The target is a symmetrical bis(5'-nucleosyl)-tetraphosphatase from Alphaproteobacteria: MSRTYAIADLHGRYDLLCAALDAIKRHGGGKIVTLGDYVDRGAESAAIVHLLRLMQQKDPDQVVCLAGNHEDMMVRAGKDWESFWRWVMNGGRETLASYGINHIDDVPAEDRAWLAALPTLHQDAHRIYVHAGLRPDKPIEPERRKDRLWIRDAFLELEHDFGKHVVHGHTPVQDGPDRRRFRTNLDTRAWRSGRLVIGVFDDGIAGGPVDLIEVVGTTALELGLGSEPAA

The starting binder is a 117-residue nanobody: QWQLVESGGGLVQAGGSLRLSCTASGFTVSLYYTGWYRQTAGNEREWVAFIKINGSTSYADSVKGRFTISRDNAKNTVYLQMNSLKPEDTAVYYCAAFSIALLRRSWGQGTPVTVSS

Predicted complex (target, then binder):
Amino acid sequence: MSRTYAIADLHGRYDLLCAALDAIKRHGGGKIVTLGDYVDRGAESAAIVHLLRLMQQKDPDQVVCLAGNHEDMMVRAGKDWESFWRWVMNGGRETLASYGINHIDDVPAEDRAWLAALPTLHQDAHRIYVHAGLRPDKPIEPERRKDRLWIRDAFLELEHDFGKHVVHGHTPVQDGPDRRRFRTNLDTRAWRSGRLVIGVFDDGIAGGPVDLIEVVGTTALELGLGSEPAA
Amino acid sequence: QWQLVESGGGLVQAGGSLRLSCTASGFTVSLYYTGWYRQTAGNEREWVAFIKINGSTSYADSVKGRFTISRDNAKNTVYLQMNSLKPEDTAVYYCAAFSIALLRRSWGQGTPVTVSS
């Protein structure tokens, strides 16, 4: 059976990524789609970026990595001061620390190039994969990049049929995943909760996940990670 | 603890120049990102320029080519050279310093600049 495994918001939890990859292998393996937000907040963003880049480069047909809004903020942080400070205030300090650096310009060139080139959308026969979501009643066009990275209530509050089931993260649902008729939200706030849920999709069957894989690691409190910046 | 004191503001005719100074105490300016903001009545503070720890600089589009930020580490001072001033540059100019470790931004008192037409 041809399967696709989707992983949402990691936010520096390299331990959870490794646990997820091991669990996917034990489940039978297949295509892996990561939904963005690899960086910021948690401690090991650099390790996640390095691993995902190597995996995707080794097997580009079987590993798809999407941009999240945190990757977009990180890439934009090199353009001007307000973009840099916005990123730092949203967890970029922890990403800088994971690289042992003080500015985005000091991130290795291959990592910067890889992050800048990440797509914001992936489709197969039955699903649309995206970090945040899609704007209802609008065409799926490359120009709507901001919606794919940032949308919340306009997408989440309407039961809109986009023609394929939408798989996303971005807006945490702590008791999730949040499974709806036309969308599945896999973001369980894993970086704090230590609970990461992988969606398992059958490439031959329309709709939502056919299975879920749960991995559990140490909570943010037990790891000594600080309170959320906007507390 | 951290203090920033701006000086050099005043009244100038359009097309003129001013140099603003920001002297820091309680910290070493070369170890932090420092910069300039400005604020007009009824509006939020607007970023103007900053200087990175490594000395490289960045500017808002509205001031590129006219304003230059620089730093004198021996005097613990950051400067803003403002040339070809326009009436829309009229604002209170604030020096700022940023601690990434503390996620904090410290401000000076501000120095008023008025550009008359």

The site is mostly helical. The target offers aromatic Trp81, Phe84 and Trp85 and aliphatic Val88, Met89 and Leu96, along with charged Asp80, Glu82, Arg93 and Asp105 and a loop bearing Asn102 and His103. The nanobody meets it with all three CDR loops and with framework residues Tyr37, Trp47 and Phe50. Numbering runs sequentially along each chain, with no antibody scheme.

Every structure and outcome here comes from a computer prediction, and none has been measured in the lab. Each variant carries mutations in the nanobody and is compared with the parent sequence, the best design up to that point.

What happens when CDR3 takes Ser99 to Gly and Arg104 to Tyr? The variant scores far below the parent sequence. Both original residues only graze the target's Trp85, yet the variant cannot be placed reliably on the target. Glycine may loosen the loop, but such light contacts do not explain the drop.

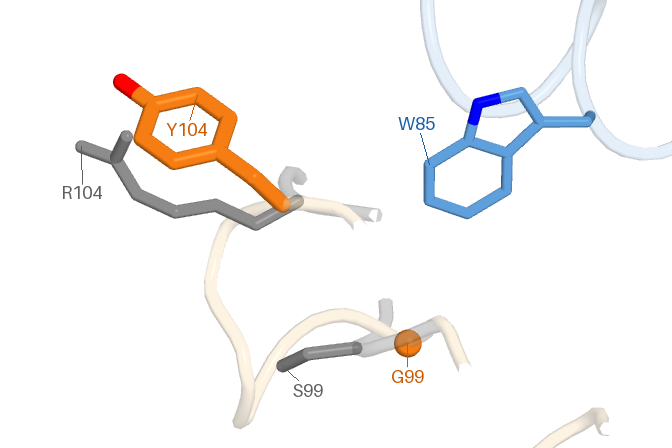
Ser99 to Gly and Arg104 to Tyr are laid onto the parent's pose near target Trp85, with old side chains gray, new ones orange and target residues blue. Only one of the repeated predictions is pictured each time, with dashes for its possible hydrogen bonds; only those that persist from model to model count as bonds in the text.

How does Phe98 to Met fare, also in CDR3? Predicted affinity rises, and this becomes the parent sequence. Phenylalanine rests against the target's Trp81 and Trp85. Methionine keeps both and adds target Phe84, while the binder's Ile100 picks up target Val88. A flexible hydrophobic chain probably fits among these rings more easily than another rigid ring does.

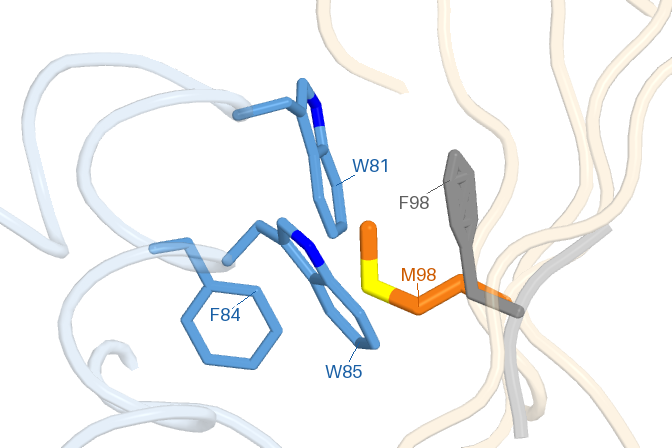
Phe98 to Met is shown with target Trp81, Phe84 and Trp85.

What about Ser58 to Lys in CDR2, together with Arg104 to Tyr? The pair underperforms in silico and is dropped. Ser58 has no lasting contact, whereas lysine forms a hydrogen bond to the backbone of target Gly78 and a salt bridge with target Asp105. Tyrosine, like arginine, merely brushes target Trp85. The new contacts look favorable, so they leave the loss unexplained.

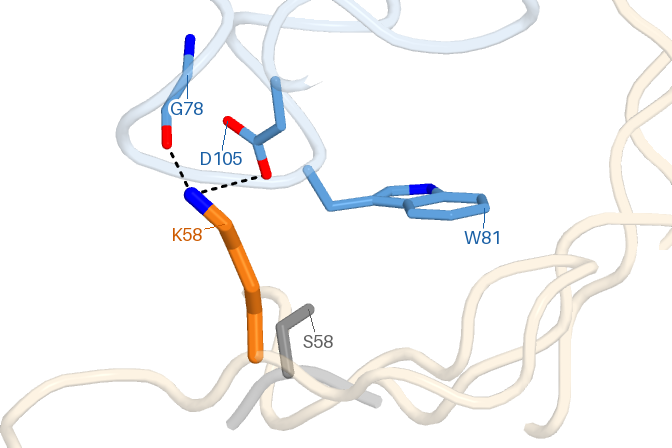
Ser58 to Lys appears beside target Gly78, Trp81 and Asp105.

What do Ala101 to Gln and Leu103 to Lys do in CDR3? They are predicted to weaken binding sharply, and no dependable complex emerges. In the parent sequence, the backbone of Ala101 hydrogen-bonds to target Arg93, and Leu103 lies against target Val88, Met89 and Arg93. Lysine would bring a positive charge to a greasy patch beside an arginine, a plausible penalty, although the glutamine may contribute too.

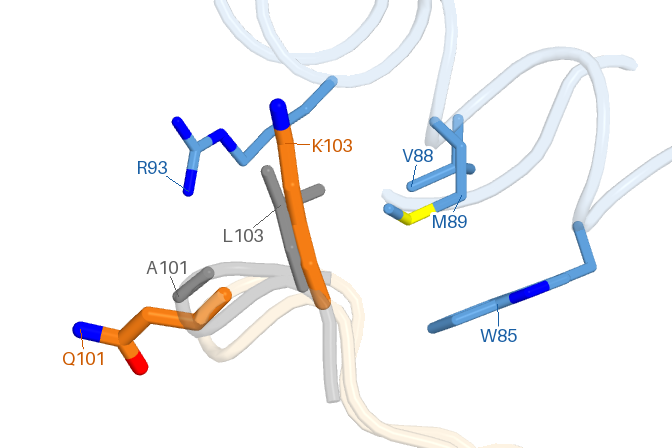
Ala101 to Gln and Leu103 to Lys are drawn with target Trp85, Val88, Met89 and Arg93.

How does the design respond to Tyr33 to His and Thr34 to Met in CDR1? It outperforms the parent sequence by a wide margin in silico, and both mutations carry forward. Tyr33 touches target Trp81, Phe84 and His103 and hydrogen-bonds to the backbone of target Asn102. Histidine keeps that bond and the first two contacts, but leans on Asn102 in place of His103.

Met34 just reaches target Trp81, where threonine had no stable contact. The binder's Ile53 also gains target Asn102, while its Ile100 lets go of target Val88. The smaller ring may seat the target's loop better, or methionine may support CDR1 from within; the two effects cannot be separated here.

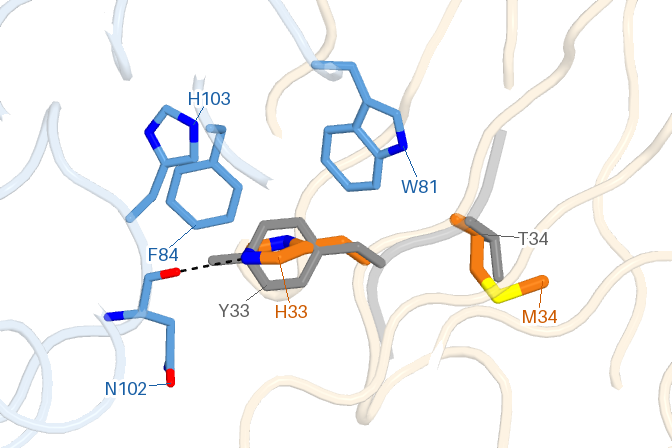
Tyr33 to His and Thr34 to Met are shown with target Trp81, Phe84, Asn102 and His103.

Does Arg105 to Gln in CDR3 make a difference? Predicted affinity is essentially unchanged, so the parent sequence stays. Arginine forms a salt bridge with target Glu82 and lies against target Trp85. Glutamine gives up the bridge, keeps Trp85, and both touches and hydrogen-bonds to target Trp81. That tryptophan also gains the binder's Ala96 and loses its His33. The exchanges appear to cancel out.

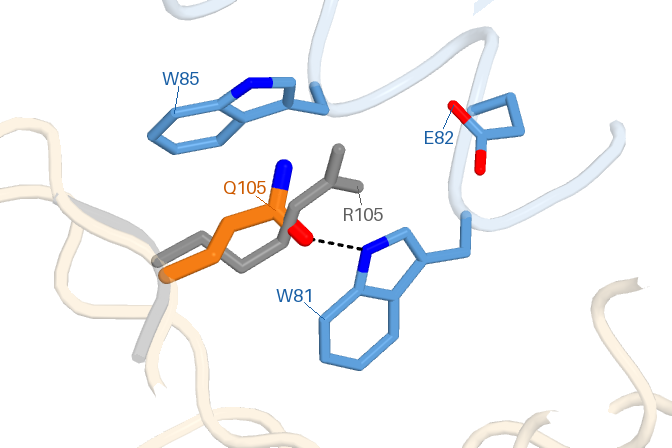
Arg105 to Gln appears with target Trp81, Glu82 and Trp85.

What comes of Met98 to Leu with Arg105 to Lys? Predicted affinity falls steeply. Lysine preserves arginine's salt bridge to target Glu82 and its contact with target Trp85. Leucine holds target Trp81 and Trp85 but misses Phe84, the contact methionine had added. That suggests the branched side chain lacks the reach, though neither mutation is tested alone.

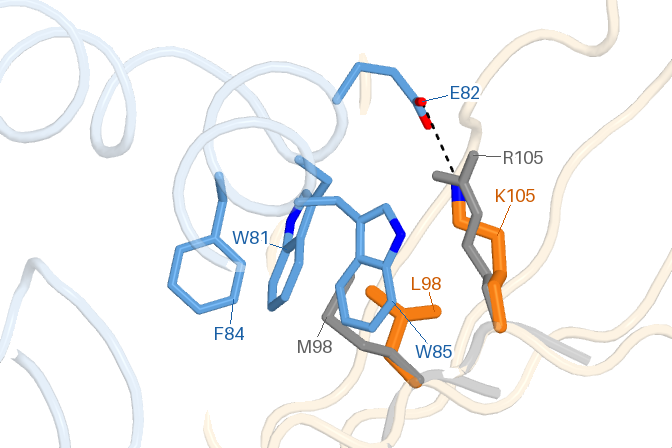
Met98 to Leu and Arg105 to Lys are drawn with target Trp81, Glu82, Phe84 and Trp85.

And Lys52 to Gln with Ile53 to Ser, both in CDR2? This variant scores far below the parent sequence. Glutamine still sits against target His103 but has no charge for the salt bridge to target Asp105. Serine only skims target Asn102, which isoleucine had packed against. Either loss, or both, could account for the result.

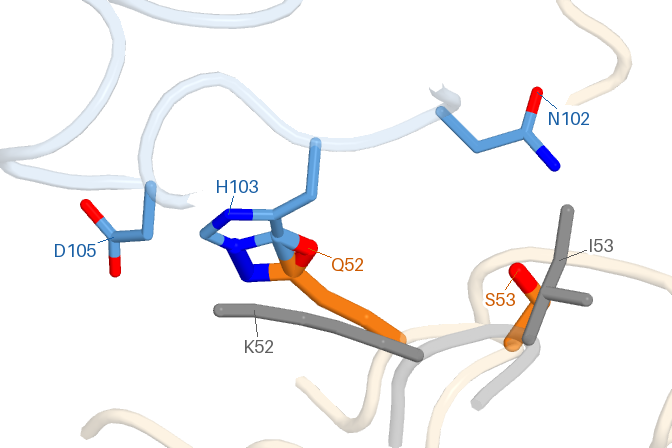
Lys52 to Gln and Ile53 to Ser are shown near target Asn102, His103 and Asp105.

What if Ile53 to Ser is paired with Ile100 to Lys? The variant underperforms badly in silico, with no trustworthy placement on the target. In the parent sequence, Ile53 meets target Asn102, and Ile100 in CDR3 nestles against target Phe84, Arg93 and Leu96. Lysine probably suits that hydrophobic, positively charged neighborhood poorly, and the shorter serine may add to the cost.

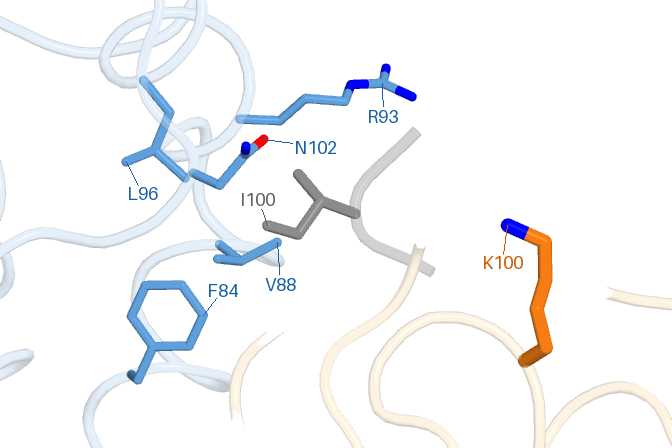
Ile100 to Lys is laid onto the parent's pose among target Phe84, Val88, Arg93, Leu96 and Asn102.

How does Lys52 to Arg do alone? It is predicted to weaken binding. Arginine keeps the contact with target His103 and adds a hydrogen bond to it, but the salt bridge to target Asp105 disappears. The binder's His33 also stops packing against target Asn102, while its Phe50 and Arg105 gain target Asp80 and Trp81, respectively. Positive charge alone seems insufficient, so lysine's shape probably matters too.

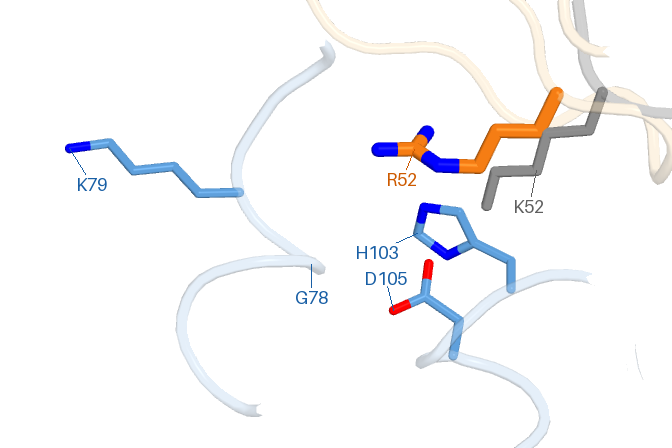
Lys52 to Arg appears with target Gly78, Lys79, His103 and Asp105.

Where do Ile100 to Trp and Arg104 to Val lead? Predicted affinity drops a long way, and the binding mode becomes uncertain. Arg104 has only a glancing contact with target Trp85, while Ile100 fits against target Phe84, Arg93 and Leu96. Tryptophan may be too bulky there. However, every variant that replaces Arg104 also scores lower, so the valine cannot be cleared.

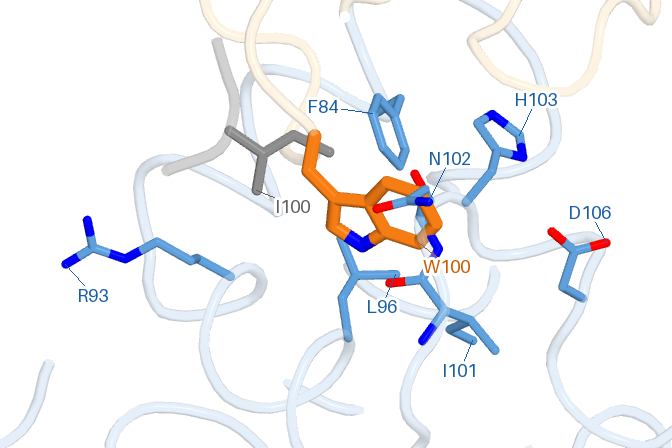
Ile100 to Trp is laid onto the parent's pose near target Phe84, Arg93, Leu96, Asn102 and His103.

What is the effect of Leu103 to Ile plus Arg105 to Gly? The variant lands far below the parent sequence, without a convincing modelled complex. Isoleucine branches closer to the backbone, which could spoil leucine's fit against target Val88, Met89 and Arg93. Glycine removes the side chain that met target Glu82 and Trp85, and may also make CDR3 floppier.

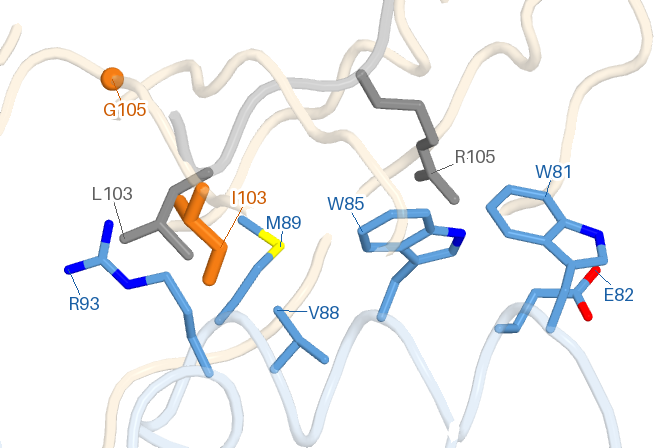
Leu103 to Ile and Arg105 to Gly are drawn with target Trp81, Glu82, Trp85, Val88, Met89 and Arg93.

How about Lys52 to Asp alongside Arg105 to Lys? Binding is predicted to weaken greatly, and the nanobody finds no reliable orientation. Aspartate puts a negative charge where Lys52 paired with target Asp105, so repulsion is a likely cause. Lys105 kept the bridge to target Glu82 in an earlier variant, but that one also scored poorly, so it may share the blame.

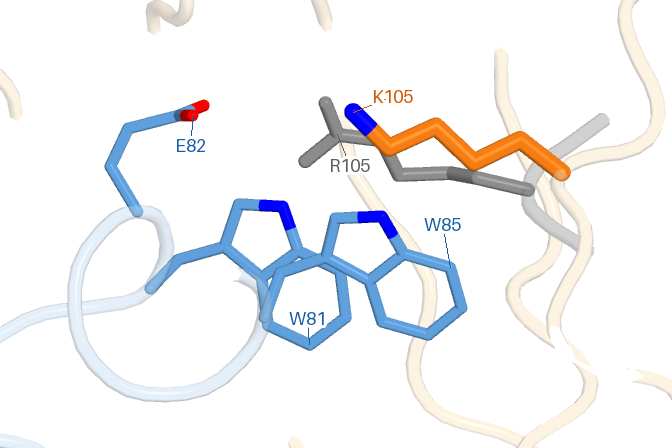
Arg105 to Lys is shown beside target Trp81, Glu82 and Trp85.

What happens when Ser58 to Lys is combined with Arg105 to Gln? The variant scores above the parent sequence and replaces it. Lys58 again reaches the backbone of target Gly78 and bridges to target Asp105, where serine held nothing steadily. Gln105 trades the bridge to target Glu82 for a hydrogen bond to target Trp81 and stays against Trp85. Once more, Trp81 gains the binder's Ala96 and loses its His33.

Because the glutamine alone made little difference to this same parent, the gain probably comes from Lys58, at least in this combination. Its earlier loss may reflect the accompanying Tyr104 or the different CDR1.

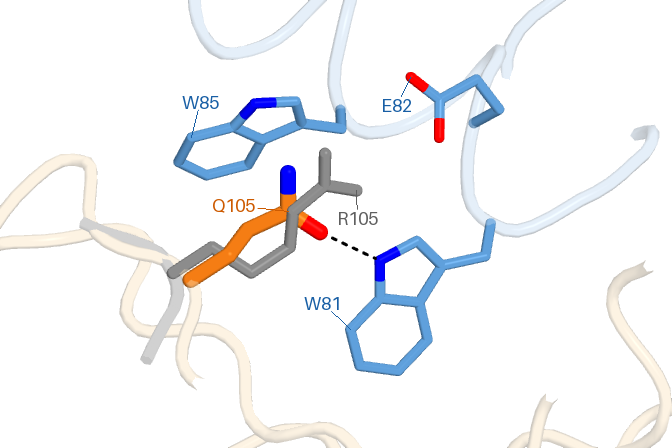
Arg105 to Gln is drawn with target Trp81, Glu82 and Trp85.

What do Lys52 to Asn and Ser99 to Met bring? Predicted affinity falls sharply. Asparagine keeps target His103 but loses the salt bridge to target Asp105, and methionine lacks even serine's faint contact with target Trp85. Elsewhere, the binder's Ile100 swaps target Asn102 for Val88, its Leu103 loses Val88, and its Gln105 settles against target Trp81. The missing bridge, a rearranged CDR3, or both may be responsible.

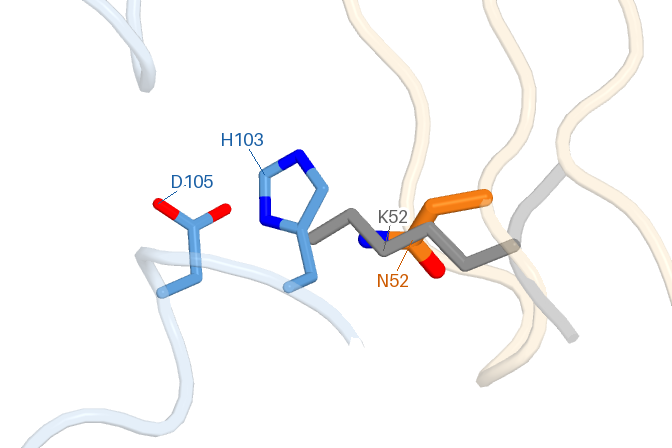
Lys52 to Asn appears with target His103 and Asp105.

The best design overall carries Tyr33 to His, Thr34 to Met, Ser58 to Lys, Phe98 to Met and Arg105 to Gln. It scores far above the starting nanobody and has a confidently predicted interface: QWQLVESGGGLVQAGGSLRLSCTASGFTVSLYHMGWYRQTAGNEREWVAFIKINGSTKYADSVKGRFTISRDNAKNTVYLQMNSLKPEDTAVYYCAAMSIALLRQSWGQGTPVTVSS

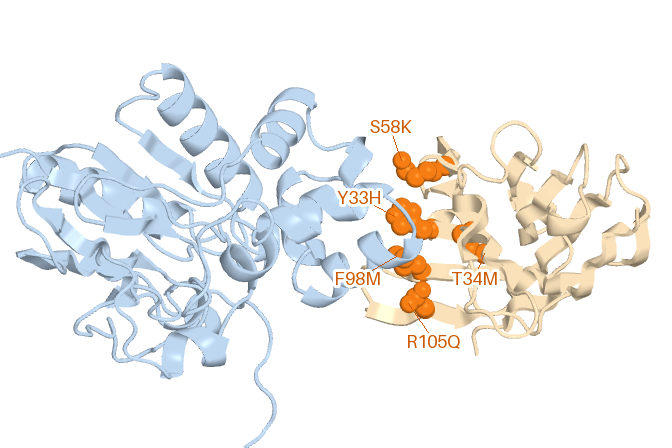
The final complex shows the target in pale blue and the binder in pale orange, with side chains that differ from the start as orange spheres.

Against this target, the predictions favor closely fitted hydrophobic side chains in CDR3. The binder's Met98 spans target Trp81, Phe84 and Trp85, its Ile100 meets target Phe84, Arg93 and Leu96, and its Leu103 covers target Val88 and Met89. Framework aromatics at binder positions 37, 47 and 50 surround target Trp81, though no variant tests them.

Among the polar contacts, the predictions favor lysines at binder positions 52 and 58, both paired with target Asp105. They also favor His33, introduced together with Met34, which joins the binder's Ile53 against target Asn102. Binder position 105 accepts arginine or glutamine, either of which lies against target Trp85.

The predictions argue against replacing the binder's Lys52, even with arginine. With less certainty, since these mutations came in pairs, they also disfavor charge at binder positions 100 and 103, extra bulk at 100, altered branching at 98 and 103, serine at 53 and glycine in CDR3. The binder's Ser99 and Arg104 deserve caution too: they hardly touch the target, yet every variant that changes either one scores lower.